# Interface edits in a minibinder against a Mesorhizobium NAD(P)-binding protein

The target was an NAD(P)-binding domain-containing protein from an unclassified Mesorhizobium, possibly a single domain of it.

Target sequence: MKLGFIGTGALTAAIISGLKSVADNSVSVLLSPRNEEIAAELAARYPDVCIADDNQAVLDQCDLVMLAVRPQIAHDVLPGLRFRREHHLISLIATLPREEIAGLTAPAHQVTKALPMPMIAHRLWGQRSSARRMPLSLPCSAVWGK

The site included a helix bearing target Ala10, Leu11, Ala14 and Ile15, the stretch from Lys113 to His122, and patches at Arg70 to Gln72 and Leu92 to Thr95. The 93-residue binder faced it mainly through its first two helices.

Starting design: SNFFTPEEKDFLKTAYQAQFEDISDNPDDVNLFMNIILSHFKEKGYLSEEDVEELKKKKNKMVEILKKNPDSLSDEEKDKLFEEFLDELLGKA

Predicted structure:
């Protein structure tokens, strides 16, 4: 599964650490480039975590995208991006309501507001699980063509 | 009531602390964020109604402190207040 992040701060790092701590993890991640230090650390630590050239590259390569920018900059960042109907957006911007995010991210059809919860990892993973599923981790070049 | 493992509590504490640090300069955003957390934990049944009401009172006191002391609290002091709230929240959940 391919998962994009717009915003690569401490929140994104916490979520990826939680996702990667689950056995049977097959999530490949594409990060927006800012914060550069956090992005570099995550990409170095996890072989299936890569850094995009910019926010738009995340949206161009991922249908499932987490919005993890600070609330103060959401209205500056999101309107400048091009969203697609196929985009499923999970907003972690806790102070902005779903309707406001949906207005900034048209024409994305599916916008969900979520708190960070351990179940985010279980929702992404457990919905397709079987008792015998083997975890697969693919390098960035295999997933993102780098 | 022990809905979360120690590892899950550490994740929640880390993630919510990161979100708090982004908004800690605005007491109205802090109030909204803490209400969203409490409402969600109530809805999921992680907290009793008594614990939710107790935590709401502590949240209200914290928000009042932030509003009355806008320039006198350091970022570290604000972070510590919120950490104490999270420790209590997760201790009750």
């Amino acid at each position: 599964m391919k998962l994009g992040f717009i915003g690569t701060g401490a929140l994104t790092a916490a979520i990826i650490s939680g996702l990667k701590s689950v056995a049977d993890n097959s999530v490949s991640v594409l990060l927006s480039p800012r914060n550069e230090e956090i992005a570099a650390e995550l990409a170095a630590r996890y072989p299936d975590v890569c850094i995009a050239d910019d926010n738009q590259a995340v949206l161009d390569q991922c249908d499932l995208v987490m919005l993890a920018v600070r609330p103060q900059i959401a209205h500056d960042v999101l309107p400048g991006l091009r969203f697609r109907r196929e985009h499923h957006l999970i907003s972690l911007i806790a102070t902005l309501p779903r309707e406001e995010i949906a207005g900034l991210t048209a024409p994305a059809h599916q916008v969900t507001k979520a708190l960070p919860m351990p179940m985010i990892a279980h929702r992404l993973w457990g919905q397709r699980s079987s008792a015998r599923r083997m975890p697969l981790s693919l390098p960035c070049s295999a997933v993102w063509g780098k | 009531s022990n809905f979360f493992t120690p590892e899950e509590k550490d994740f929640l504490k880390t993630a919510y602390q990161a979100q708090f640090e982004d908004i800690s300069d605005n007491p109205d955003d802090v109030n909204l964020f803490m209400n969203i957390i409490l409402s969600h934990f109530k809805e999921k049944g992680y907290l009793s109604e008594e614990d939710v009401e107790e935590l709401k009172k502590k949240k209200n006191k914290m928000v009042e402190i932030l509003k009355k002391n806008p320039d006198s609290l350091s970022d570290e002091e604000k972070d510590k207040l919120f950490e104490e709230f999270l420790d209590e929240l997760l201790g009750k959940a």

All structures and binding effects described here were computed, not observed. Each variant was made from, and compared with, the best design up to that point, called the working design.

## The Pro116 to Pro118 loop and Thr95

One variant combined binder Leu12 to Lys with Phe33 to Ala. The leucine had rested on target Met117 and Pro118, and the phenylalanine on target Ala94. Predicted affinity fell sharply, and no reliable bound arrangement emerged. Adding charge at a nonpolar contact and removing an aromatic ring could each have been costly.

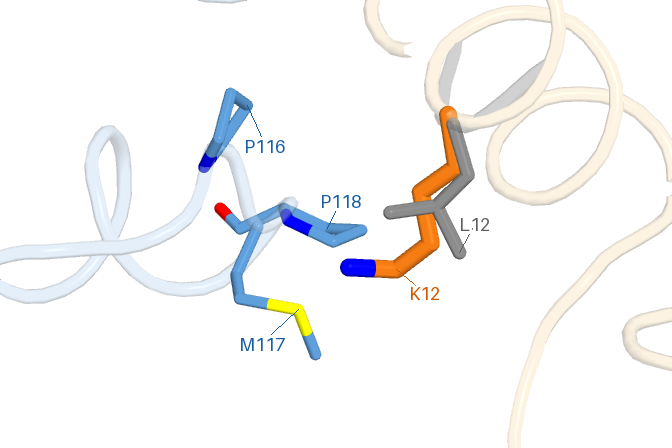
Leu12 to Lys, overlaid on the earlier pose near target Met117 and Pro118, with the old side chain gray, the new one orange and target residues blue. Dashes in these pictures mark polar contacts in a single prediction; the text follows the consensus of the predictions, so the two can differ.

Binder Ala15, which touched target Pro116, was changed to Arg. This variant came out far behind in the prediction and could not be placed with confidence. A long, charged side chain probably could not fit the nonpolar space occupied by a methyl group.

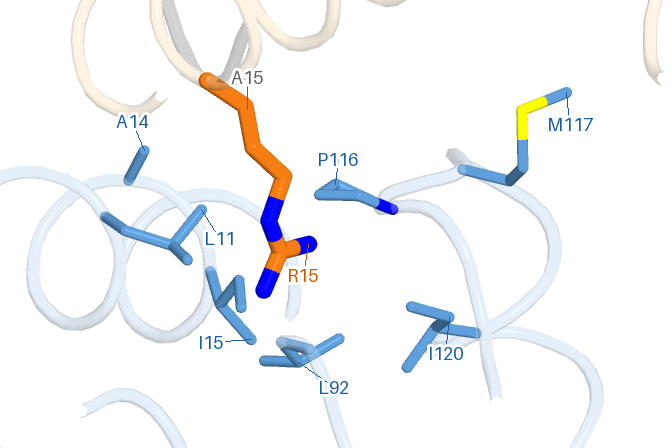
Ala15 to Arg, overlaid on the earlier pose near target Leu11, Ile15 and Pro116.

In the second helix, binder Leu32 to Phe altered a residue lying against target Thr95. The edit was expected to hurt binding. The ring still met Thr95, as binder Asp29 now did too, so the contacts offered no clear explanation.

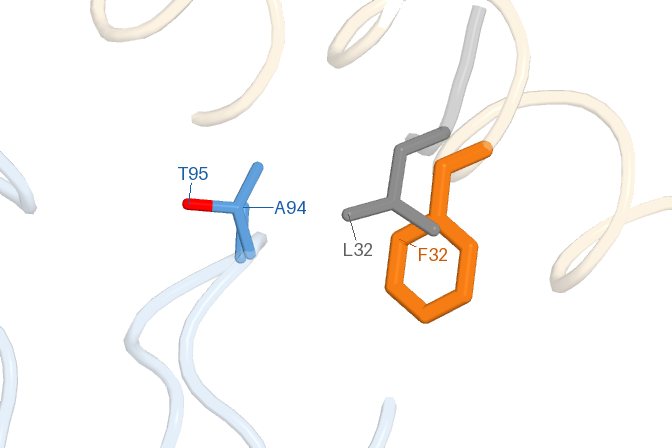
Leu32 to Phe beside target Ala94 and Thr95.

Binder Glu8 to Arg reversed a charge next to target Pro118, and the predicted effect was negative. The arginine hydrogen-bonded to target His122, and binder Phe3 reached Pro118 and His122. However, binder Phe4 and Phe11 lost target Met117, and Phe11 also lost Pro116. The disturbed aromatic packing may have outweighed the gains.

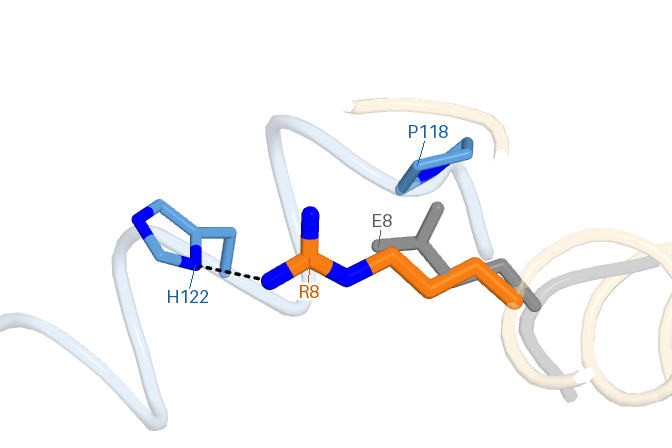
Glu8 to Arg near target Pro118 and His122.

## The Arg70 patch and the Leu115 surface

Binder Asp22 lay against target Arg70 and hydrogen-bonded through its backbone to target Gln72. Changing Asp22 to Asn was predicted to weaken binding. Both contacts survived, suggesting that the negative charge near the arginine had been useful.

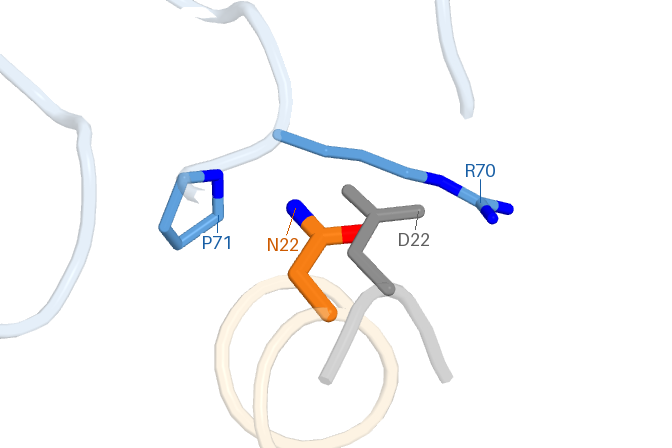
Asp22 to Asn beside target Arg70 and Pro71.

Binder Tyr16 to Leu was paired with His40 to Ile. Both original residues touched target Leu115, and the tyrosine also contacted Pro116 and hydrogen-bonded to its backbone. The pair came out behind in the prediction. Leu16 kept only the nonpolar contact with Pro116, while Ile40 stayed on Leu115. This variant alone could not show which edit was responsible.

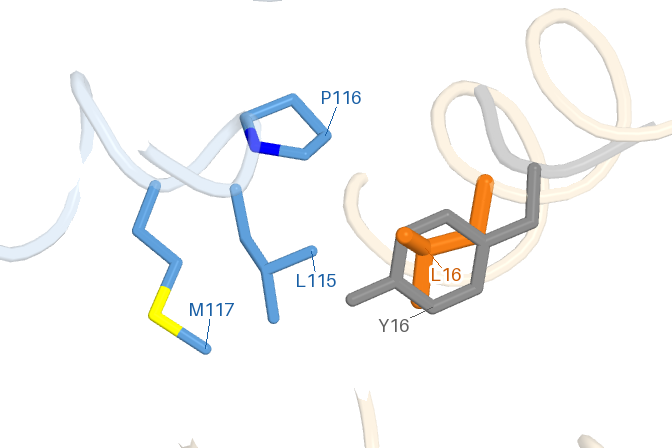
Tyr16 to Leu near target Leu115, Pro116 and Met117.

Binder Leu32 to Pro and Ile36 to Val changed the residues facing target Thr95 and Leu115, respectively. Together they were expected to hurt binding badly, and the modelled placement was uncertain. Proline lacks the backbone amide hydrogen that a helix relies on, making it a plausible culprit, though the valine may have contributed.

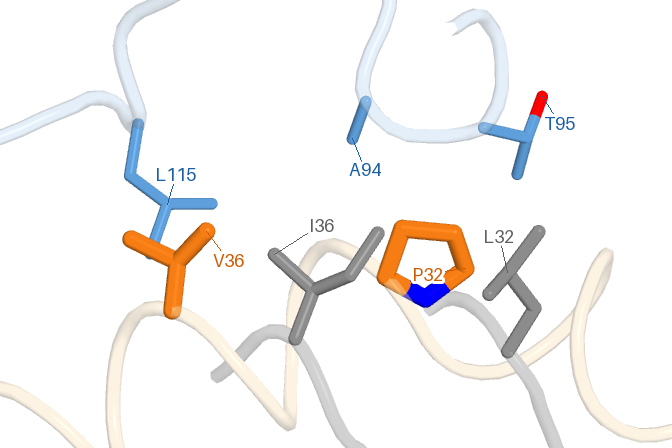
Leu32 to Pro and Ile36 to Val, overlaid on the earlier pose by target Ala94, Thr95 and Leu115.

## The face of the first helix

Binder Leu12 to Arg accompanied Ala15 to Leu, at positions touching target Met117 and Pro118, and target Pro116, respectively. The predicted effect was strongly negative, with no dependable model of the complex. Charge at position 12, crowding at position 15, or both could have accounted for it.

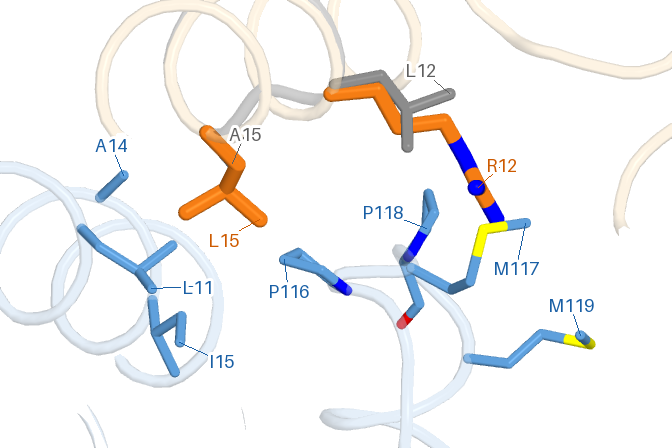
Leu12 to Arg and Ala15 to Leu, overlaid on the earlier pose near target Ile15 and Pro116 to Pro118.

Another variant joined binder Tyr16 to Arg with Asp22 to Gly. The tyrosine had contacted target Leu115 and Pro116, and the aspartate target Arg70 and Gln72. Predicted affinity dropped steeply, and the binder found no convincing position. The arginine may have brought charge into nonpolar surroundings, while glycine removed an acid and could have loosened the helix.

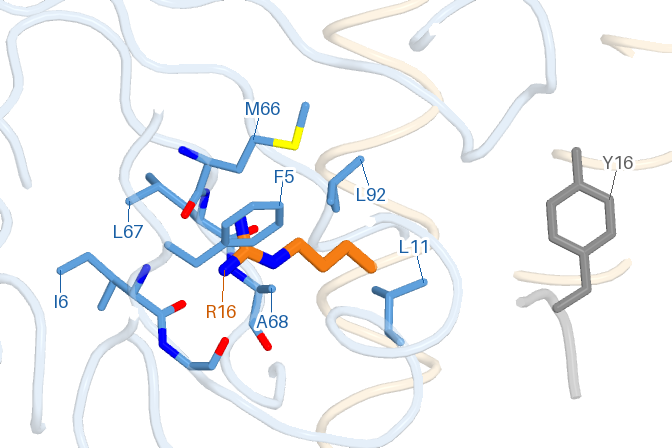
Tyr16 to Arg, overlaid on the earlier pose near target Leu11, Met66, Ala68 and Leu92.

Binder Ala15 to Ser added a hydroxyl at the contact with target Pro116. This was predicted to weaken binding. The serine still touched Pro116, although binder Phe33 lost target Ala94 and binder Asp29 gained target Thr95. Even a small polar group seemed a poor match for this nonpolar spot.

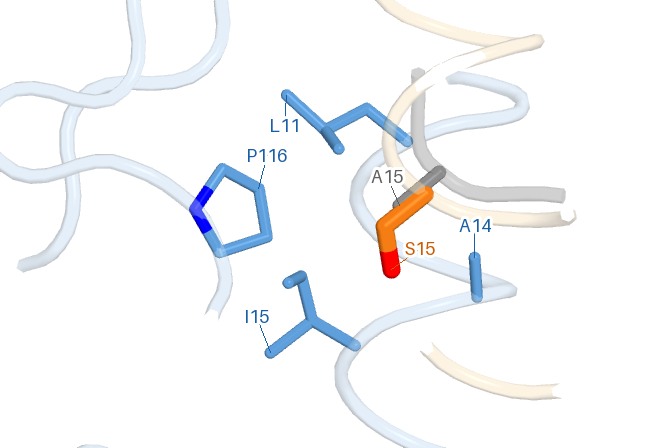
Ala15 to Ser among target Leu11, Ala14, Ile15 and Pro116.

Binder Pro6 to Ala was combined with Leu12 to Met. The proline had no consistent target contact, whereas the leucine sat on target Met117 and Pro118. The variant came out ahead in the prediction and became the working design, carrying both edits forward. Met12 kept the same partners, Ala6 made no steady contact, and binder Ile23 lost target Pro71. A more flexible nonpolar side chain or a change at the start of the helix might have helped, but the two were not separated.

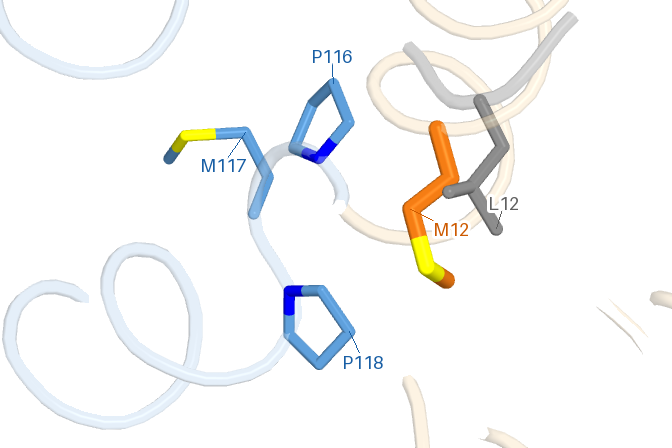
Leu12 to Met against target Pro116, Met117 and Pro118.

In this working design, binder Glu8 had no consistent target contact. Glu8 to Val was nevertheless expected to hurt binding severely, and it yielded no trustworthy placement. The contacts did not explain this, though valine's poor fit in helices may have played a part.

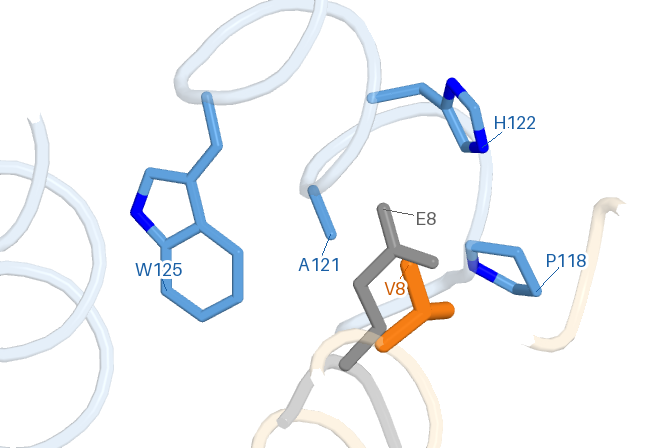
Glu8 to Val near target Pro118, Ala121, His122 and Trp125.

Binder Ala15 to Leu was then tried alone, at the contact with target Pro116. Predicted affinity fell a long way. The leucine reached target Leu11, Ala14, Ile15 and Met117, but binder Phe11 lost Ala14 and Pro116, and binder Tyr16 lost its hydrogen bond. The added bulk apparently displaced its neighbors. Together with the arginine and serine results, this suggested that position 15 needed to be both small and nonpolar.

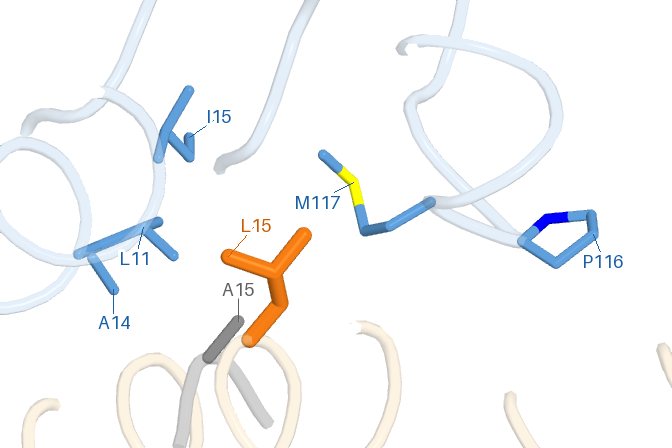
Ala15 to Leu among target Leu11, Ala14, Ile15, Pro116 and Met117.

## Contacts from Thr95 to Pro118

Binder Asp29, which touched target Thr95 in the working design, was changed to Ser. The variant finished far behind in the prediction. The binder adopted a different pose, with Ser29 only grazing target Leu64 and His88. The aspartate may have helped set the binder's orientation, although its modest contact did not explain so large a shift.

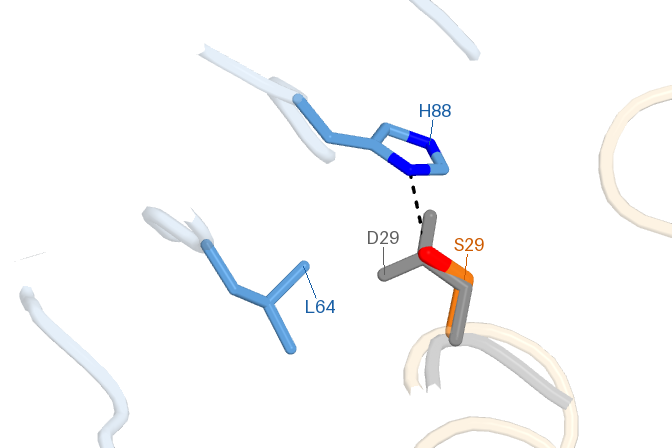
Asp29 to Ser near target Leu64 and His88, with the old binder overlaid on the new pose.

Binder Tyr16 to Leu was next made by itself, replacing the ring that touched target Leu115 and Pro116 and hydrogen-bonded to the latter's backbone. It was predicted to strengthen binding and was kept in the working design. Leu16 touched only Pro116, while binder Ile23 regained target Pro71 and reached Ala94. The smaller nonpolar side chain may have let the helix settle more closely, making the hydrogen bond dispensable. This cast suspicion on His40 to Ile in the earlier pair, although that variant also lacked Ala6 and Met12.

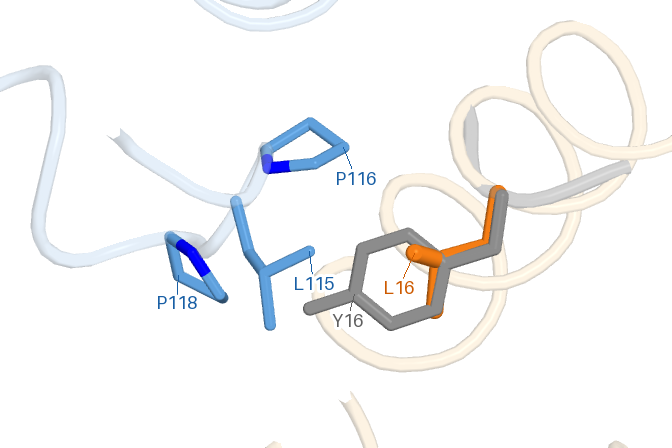
Tyr16 to Leu beside target Leu115, Pro116 and Pro118.

Binder Phe11 to Met replaced a ring spanning target Ile15, Gly18 and Pro116 to Pro118. The predicted effect was negative. Methionine retained only Met117 and Pro118, suggesting that the broad ring was needed to bridge the target's helix and loop.

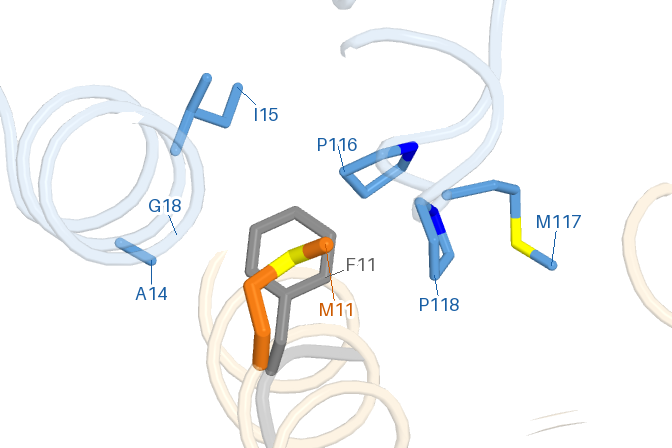
Phe11 to Met between target Ala14, Ile15 and Gly18 and the Pro116 to Pro118 loop.

Binder Ile36 to Glu put an acid in place of a nonpolar contact with target Leu115. Predicted affinity rose substantially, and the edit was retained. Glu36 formed a salt bridge with target Lys113, a pairing of opposite charges that probably offered more than the lost Leu115 contact.

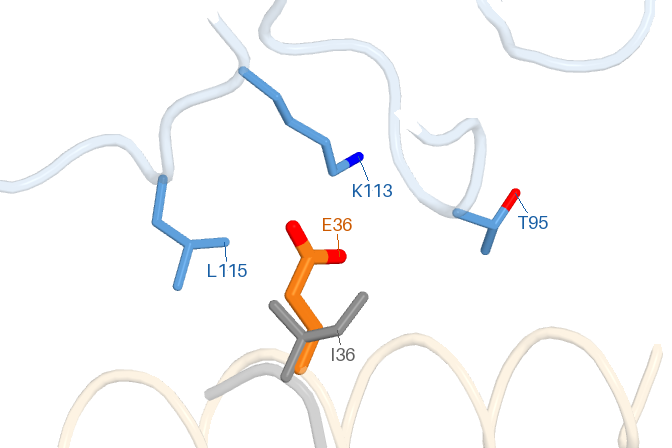
Ile36 to Glu near target Thr95, Lys113 and Leu115.

## The complete interface

The best design overall carried Pro6 to Ala, Leu12 to Met, Tyr16 to Leu and Ile36 to Glu. It came out far ahead of the starting design in the prediction, with a confidently modelled interface.

Final design: SNFFTAEEKDFMKTALQAQFEDISDNPDDVNLFMNEILSHFKEKGYLSEEDVEELKKKKNKMVEILKKNPDSLSDEEKDKLFEEFLDELLGKA

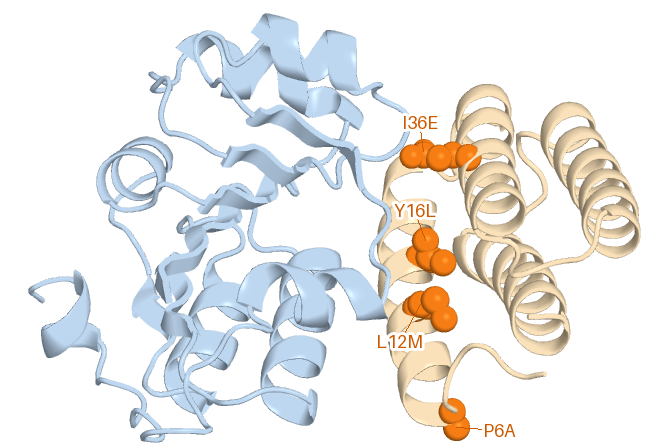
The final complex, with the target pale blue, the binder pale orange and side chains that differ from the start as orange spheres.

The predictions favored a nonpolar binder face over target Pro116 to Pro118 and the neighboring helix: an aromatic ring at binder position 11, methionine at 12 (tested only alongside Ala6), alanine at 15 and leucine at 16. Binder Phe4, Ala18, Gln19, Ile23, Phe33, His40 and Phe41 also contacted the target, but none was varied alone.

Around that core, the predictions favored acids, with binder Glu36 paired to target Lys113, Asp22 beside target Arg70, Asp29 by target Thr95 and Glu8 left in place. Leucine was preferred to phenylalanine at position 32. They argued against bulk or polarity at position 15 and, less certainly because those edits came in pairs, against positive charge at 12 or 16 and proline or glycine within the contacting helices.